Engineer: The target is Ribonuclease M5 from Bacillaceae: MKIKEVIVVEGRDDTAKIRLAVNAETIETNGSAVNKETLMKIRHAQEKRGVIIFTDPDYPGERIRHIVDQAVPGCKHAFLTQDQARAKNPTNKSLGIEHATVEAIQQALADVYELTEAKESEIMKEDLIRHGLIGGRESSLRRSKLGELLQIGHTNGKQLLKRLSLFQITKEEFEAAMLKLEQEEENAEKIYCNTITDEGNIKET

The starting nanobody, numbered sequentially, is: QVQLQESGGGLVQAGGSLRLSCAVSGIIASIKNMYWYRQAPGKQRELVAIINSGGNTNYADSAKGRFTISRDNTKNTVYLQMDNLKPEDTAVYYCNALTRISSYWGQGTQVTVSS

The two are predicted to dock like this:
């Protein structure tokens, strides 16, 4: 599971645990004091890739979340419950992402993508049909090539909209990837002779 | 989306008590955490108390033992019970709601503690 956004965490143990659960880049704040250098890195990450703030469900962690959220507008938030972040040893009273299961971390991050899917997806089923991604003989091949171009993996036609939204693919990114795919198909036709029919006509504007 | 309205502020003598209310409306199910912040004149806004969707609470050291955050789901209201008030508690108190993608603020309510 590859996360597009950079994940802001409290420290090195959180980074280690998150990397067991997902493929993601992190920025460590190294405690509750978030210096200007760290905030500048987070702002840059937000501008380039987006940021998910994922801190411990305790006062120091929530203070970090607030500082980053105020300094860097537009960050998204992942949450664990205190039960999910509780140390398993009853003599250890600490709360932390480092104590959570891989599954809990994956779910907390996936909940952010599902909410983004509901609010920010401009890609409609009609776009998939228009680009031959569902309902045609070559639709499975085109979905596979699209999945490689967008780094979202292969999926069937029913799940493609959900996958695009889960990975926060914008309509602009989707259309750019389809242009690349169509260019590759045109180049293949020029090399191996013309066998193309109606699919090429649909994509010209 | 989410609207917040604080009430219950005012003037109180040191050692006294106040109960702040934060009425919550809009898409309430999306809220993950509710917060109380305060800002004294000339100071930066500071986090005072937290209640998450599961009812767990956390407090600043300055508030522990004196302040209690709570929630009434039937009234969609978050409270801050403030006891044993000190002049240092004088500030504008703000309610804040956080979803996965947005932060919402109330307008604040003034609390003044006289010596």
């Amino acid at each position: 599971m590859k996360i597009k956004e950079v994940i802001v965490v409290e420290g090195r143990d959180d980074t280690a645990k998150i990397r067991l659960a997902v493929n993601a880049e992190t920025i460590e704040t190294n405690g509750s004091a978030v210096n200007k250098e760290t905030l500048m890195k987070i702002r840059h990450a937000q501008e380039k890739r987006g940021v998910i703030i994922f801190t411990d469900p305790d006062y120091p962690g929530e203070r970090i979340r607030h500082i980053v959220d105020q300094a860097v507008p537009g960050c998204k938030h992942a949450f664990l419950t205190q039960d999910q972040a509780r140390a398993k040893n009853p003599t250890n009273k600490s709360l932390g992402i480092e104590h959570a299961t891989v599954e809990a971390i994956q779910q907390a991050l996936a909940d952010v993508y599902e909410l983004t899917e509901a609010k920010e997806s401009e890609i409609m089923k009609e776009d998939l049909i228009r680009h031959g991604l569902i309902g045609g003989r070559e639709s499975s091949l085109r979905r596979s090539k699209l999945g490689e171009l967008l780094q979202i993996g292969h999926t069937n036609g029913k799940q493609l909209l959900k996958r695009l939204s889960l990975f926060q693919i914008t309509k602009e990114e989707f259309e750019a990837a389809m242009l690349k795919l169509e260019q590759e198909e045109e180049n293949a036709e020029k090399i191996y002779c013309n066998t193309i029919t109606d699919e090429g006509n649909i994509k010209e504007t | 989306q989410v609207q917040l309205q604080e009430s219950g502020g005012g003037l109180v003598q040191a050692g006294g008590s106040l109960r702040l209310s934060c009425a919550v409306s809009g898409i309430i199910a999306s809220i993950k955490n509710m917060y109380w912040y305060r800002q004294a004149p000339g100071k930066q806004r500071e986090l005072v108390a937290i209640i998450n969707s599961g009812g767990n609470t956390n407090y600043a050291d300055s508030a522990k033992g004196r302040f209690t955050i709570s929630r009434d789901n039937t009234k969609n209201t978050v409270y801050l019970q403030m006891d044993n008030l000190k002049p240092e508690d004088t500030a504008v108190y703000y309610c804040n709601a956080l979803t996965r993608i947005s932060s919402y603020w109330g307008q604040g309510t003034q609390v003044t503690v006289s010596s």

Analyst: All structures here are models, and the binding outcomes are predicted from them, not measured.

Engineer: What happens with N58D+R100F?

Analyst: Computed binding goes up, making this the running best. In CDR2, Asp58 gains a hydrogen bond to the target's Tyr59 backbone. In CDR3, Phe100 gives up arginine's salt bridge to target Asp111 but adds Val112 to its nonpolar contacts with Phe79 and Leu115. Either change could be responsible.

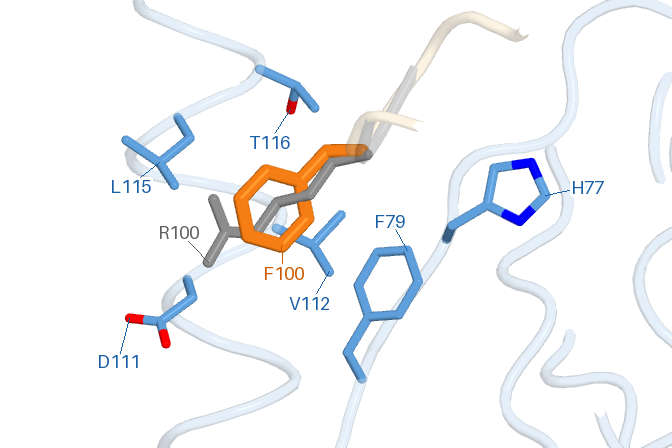
R100F beside target Phe79, Asp111, Val112 and Leu115, with the old side chain gray, the new orange and the target blue. Each close-up shows one of several predicted models, with close polar atoms joined by dashes; the text goes by what most predictions agree on, which may be fewer bonds.

Engineer: And N52Q+L98H?

Analyst: That is expected to hurt badly, and no reliable complex emerges. The binder's Asn52 only grazes target Gln82, whereas its Leu98 rests against target Arg65, His77 and Phe79. A polar ring may suit that patch poorly.

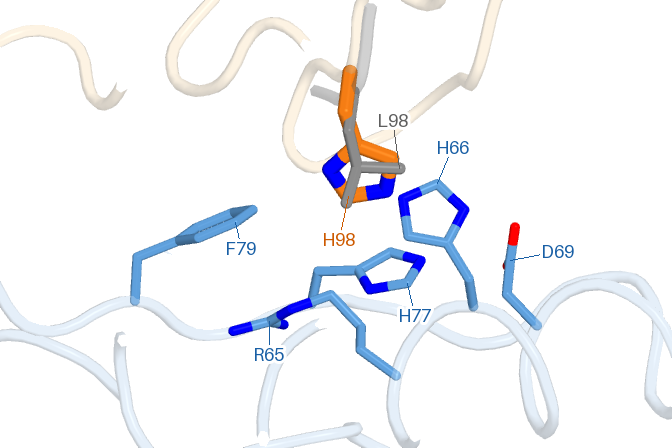
L98H overlaid on the earlier pose, near target Arg65, His77 and Phe79.

Engineer: How about N33H+N52T?

Analyst: Computed binding drops sharply. His33 in CDR1 preserves asparagine's hydrogen bond to target Glu62 and its contact with Phe79, while Thr52 loses just a glancing touch. The contacts don't explain so large a fall.

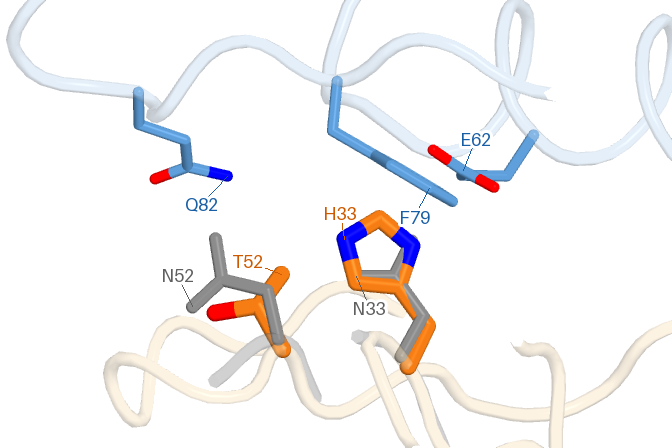
N33H and N52T with target Glu62, Phe79 and Gln82.

Engineer: What does I50V+N56F+T57L+S103P do?

Analyst: It is expected to be a much weaker binder. Ile50 in CDR2 lies against target Tyr59 and Glu62, and the shorter valine hardly reaches Glu62. Phe56 adds contacts with target Asp58 and Leu95, but the binder shifts. Lost packing at position 50 is one possible cause.

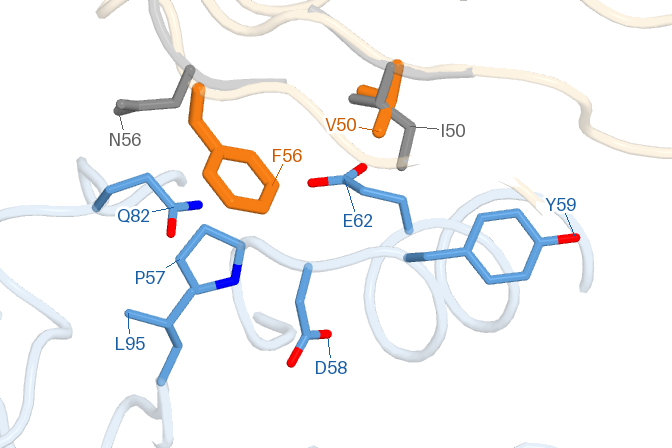
N56F and I50V among target Asp58, Tyr59, Glu62, Gln82 and Leu95.

Engineer: What about Y35W+T99Y?

Analyst: The pair is predicted to be very damaging, leaving the binding mode uncertain. Tyr35 in CDR1 hydrogen-bonds to target Glu62 and leans on His66. Tryptophan is bulkier and lacks that hydroxyl, though enlarging the binder's Thr99 beside target His77 and Phe79 could also interfere.

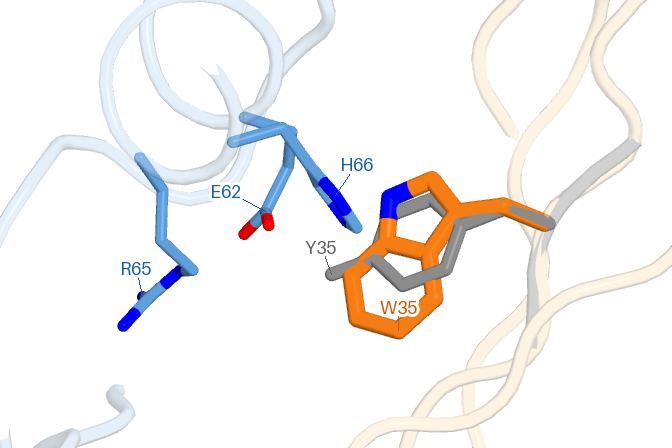
Y35W superimposed on the earlier pose, by target Glu62, Arg65 and His66.

Engineer: And N52K+D58Y?

Analyst: These are expected to reduce affinity greatly. The binder's Asp58 accepts a hydrogen bond from the target's Tyr59 backbone, which a large aromatic may not reproduce. Without a dependable model, its effect can't be separated from the lysine's.

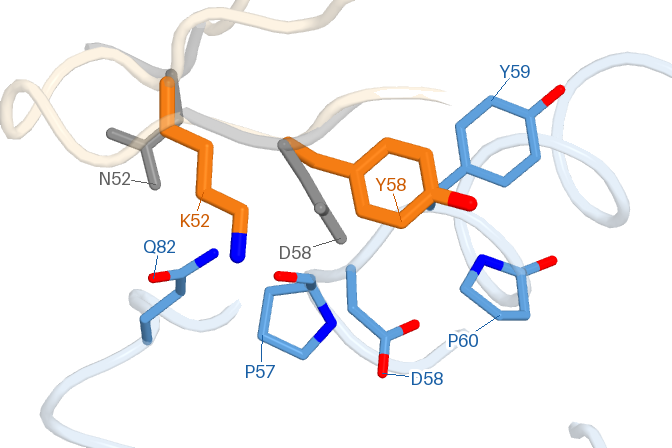
N52K and D58Y laid onto the earlier pose, near target Asp58, Tyr59 and Gln82.

Engineer: How does I27L+S102Q fare?

Analyst: It is predicted to be tolerated, with essentially no difference, and isn't kept. Neither loop position contacts the target consistently, before or after.

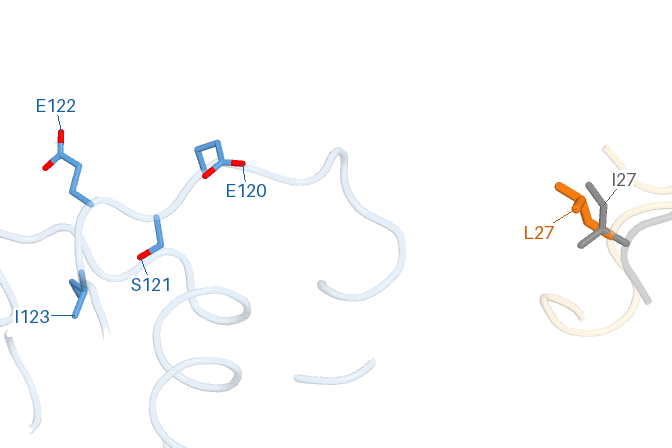
I27L with target Glu120, Ser121, Glu122 and Ile123.

Engineer: What of N52S+N56D+D58H+I101R?

Analyst: Computed binding stays about level, so the running best stands. Asp56 hydrogen-bonds to the target's Gln82 backbone, and His58 switches backbone partners from target Tyr59 to Pro57. Arg101 packs against target Thr116 and Lys76, but brings like charges together at the lysine. Gains and costs may cancel.

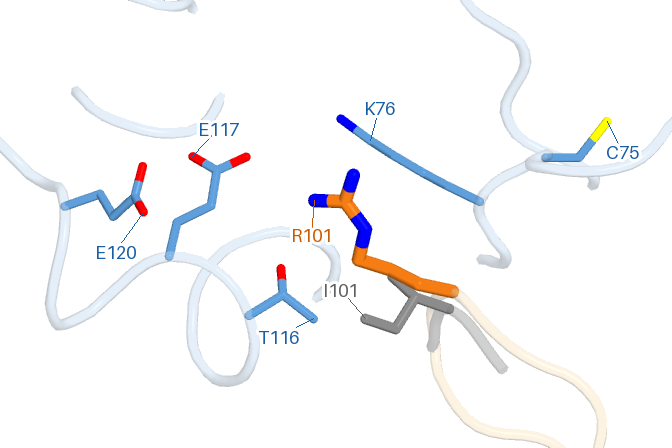
I101R near target Cys75, Lys76 and Thr116.

Engineer: And N33L+Y35Q+N56S+F100Y?

Analyst: A far weaker binder is expected. Leu33 cannot hydrogen-bond to target Glu62, and Gln35 scarcely reaches it. Ser56 bonds to target Gln82 and Tyr100 keeps phenylalanine's contacts, so the loosened hold on Glu62 is a plausible cause.

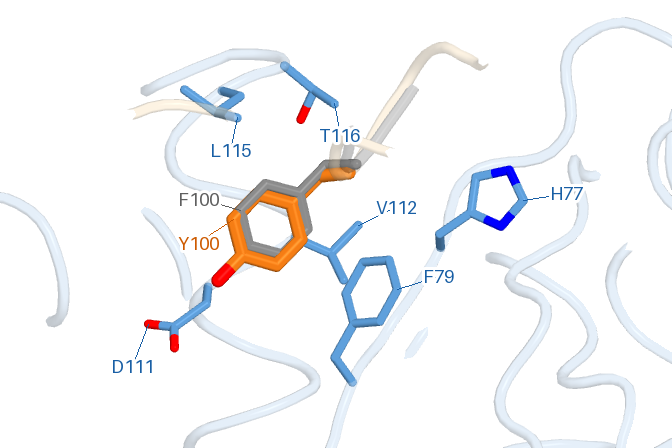
F100Y beside target His77, Phe79, Asp111 and Leu115.

Engineer: What happens with Y35R+N56Y+D58E+Y59F?

Analyst: Computed binding plunges, and the binder has no trustworthy placement. Arginine might seem a match for target Glu62, but it replaces Tyr35's ring and brings positive charge toward target Arg65. The accompanying CDR2 changes could matter too.

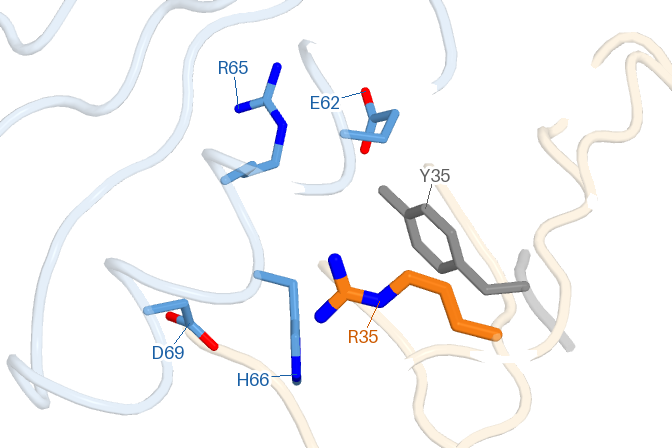
Y35R with target Glu62, Arg65, His66 and Asp69.

Engineer: What about K32V alone?

Analyst: Here it is predicted to be highly damaging. Lys32 in CDR1 lies against target Phe79, and the shorter valine loses that contact. Neighboring Asn33 also loses its hydrogen bond to target Glu62, suggesting the loop is disturbed.

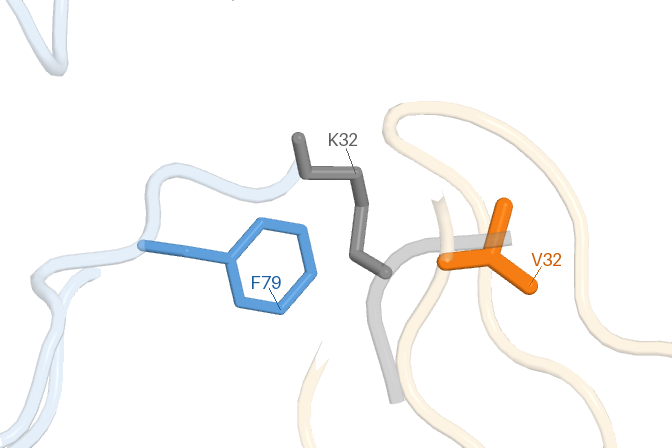
K32V next to target Phe79.

Engineer: And S30D+Y35D+F100Y+I101L?

Analyst: That set is expected to hurt severely. Asp35 hydrogen-bonds to target His66, but puts a negative charge beside Glu62 where tyrosine donated a hydrogen bond. Repulsion may contribute as the binder moves and its Ile50 leaves target Tyr59, despite Leu101 settling against target Lys76 and Thr116.

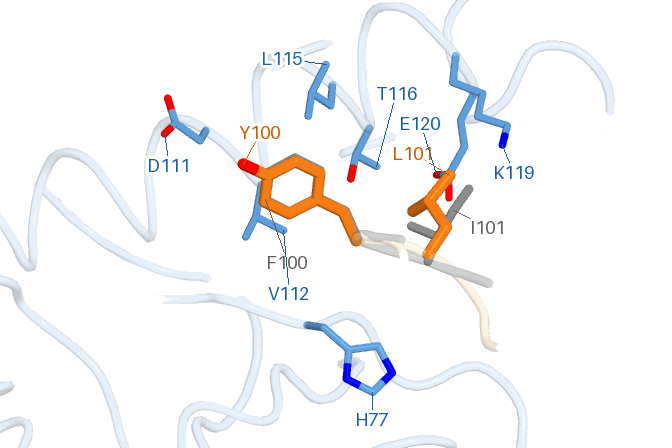
F100Y and I101L near target His77, Asp111, Leu115 and Thr116.

Engineer: How about T99I+F100Y?

Analyst: Computed binding goes down steeply, with no convincing complex. Tyr100 keeps its contacts in other variants, so the bulkier Ile99 may disturb the adjacent backbone pairing with target His77. Still, every Tyr100 variant so far does poorly, so neither change is cleared.

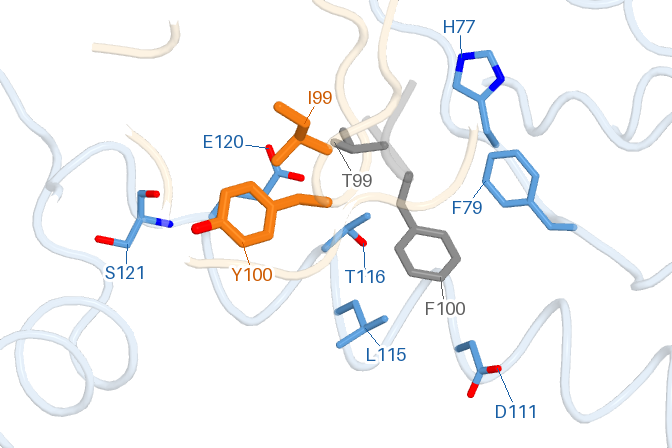
F100Y and T99I overlaid on the earlier pose, by target His77, Phe79 and Leu115.

Engineer: What does L98E do?

Analyst: It is expected to reduce affinity drastically, and the docking becomes uncertain. Although target Arg65 offers an opposite charge, leucine also covers His77 and Phe79. Burying a carboxylate there probably costs more than an ion pair could repay.

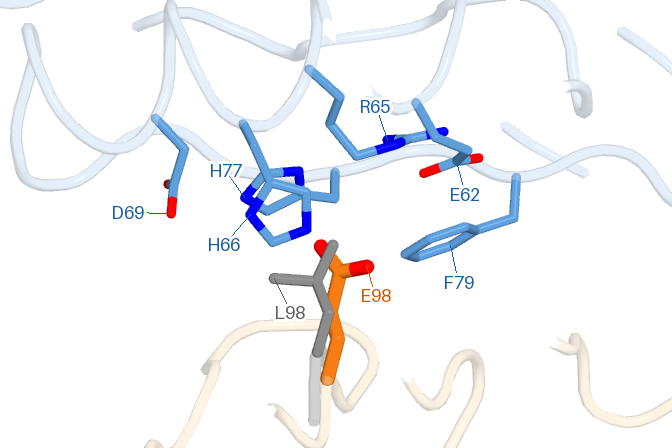
L98E placed on the earlier pose, among target Arg65, His77 and Phe79.

Engineer: And N52Y?

Analyst: This is expected to enhance affinity and becomes the running best. Where asparagine only brushed target Gln82, tyrosine packs against Pro57, Glu62 and Gln82 and hydrogen-bonds to the target backbone at Pro57 and Asp58. It apparently fills unused space. The binder's Asn56 and Asp58 now bond to target Gln82, although its Asn33 releases target Glu62 and its Asp58 releases target Tyr59.

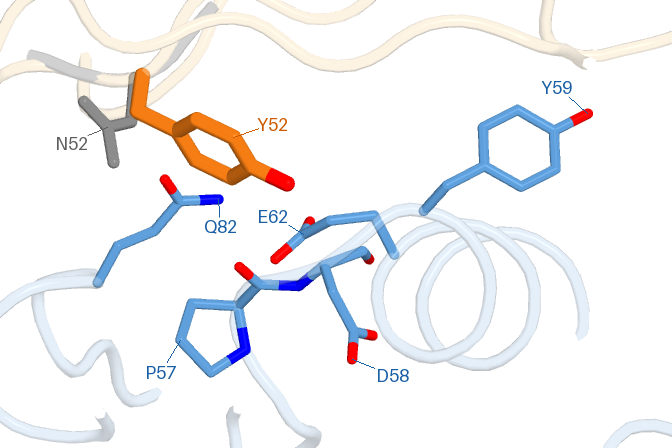
N52Y beside target Pro57, Asp58, Glu62 and Gln82.

Engineer: Building on that, what about K32V+L98M+F100R+I101L?

Analyst: The combination is predicted to be advantageous and is carried forward. Flexible, nonpolar Met98 keeps leucine's contacts and adds target His66. Arg100 restores the salt bridge to target Asp111, and Leu101 extends from target Thr116 to Leu115. Val32 now touches target Phe79, and the Asn33 bond it disrupted earlier is already gone, so context seems to matter. No single change can take the credit.

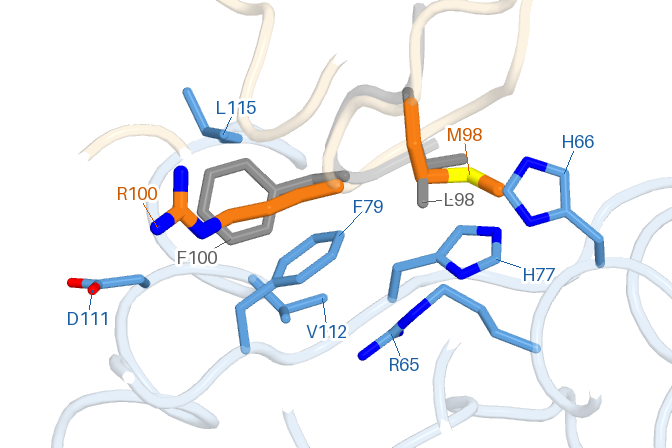
F100R and L98M with target Arg65, His66, His77, Phe79 and Asp111.

Engineer: Which design is best overall?

Analyst: That last one, expected to be a much stronger binder than the start, with a confidently modelled interface. It retains K32V+N52Y+N58D+L98M+I101L, with position 100 back to arginine: QVQLQESGGGLVQAGGSLRLSCAVSGIIASIVNMYWYRQAPGKQRELVAIIYSGGNTDYADSAKGRFTISRDNTKNTVYLQMDNLKPEDTAVYYCNAMTRLSSYWGQGTQVTVSS

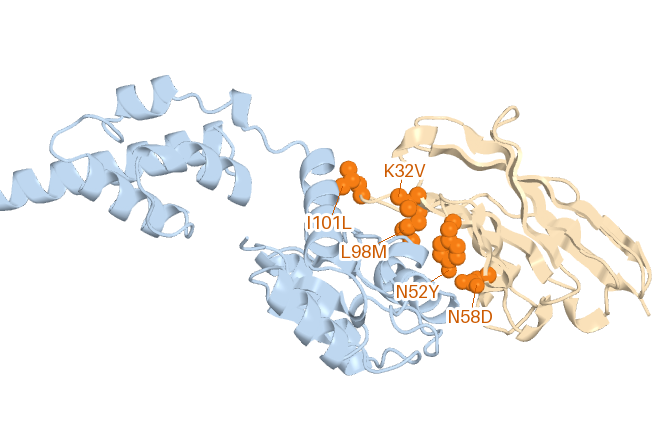
The final complex, with the target pale blue, the binder pale orange and side chains that differ from the start as orange spheres.

Engineer: So what does this target want from a binder?

Analyst: The predictions favor Tyr35 and framework Tyr37 hydrogen-bonding to target Glu62 and His66, with Leu47 and Ile50 against target Tyr59 and Trp105 against His66. In CDR2, they favor tyrosine at 52, reaching the target backbone at Pro57 and Asp58, and polar residues at 56 and 58 for target Gln82.

In CDR3, they favor leucine or methionine at 98, over target Arg65, His77 and Phe79. Position 100 pairs its backbone with target His77 and can carry phenylalanine for packing or arginine for Asp111, while leucine at 101 meets target Leu115 and Thr116.

They disfavor glutamate at 98 and, less certainly because other changes accompany them, histidine at 98, replacing Tyr35, shortening Ile50 or enlarging Thr99. Valine at 32 is disfavored alone and appears workable only with the surrounding changes.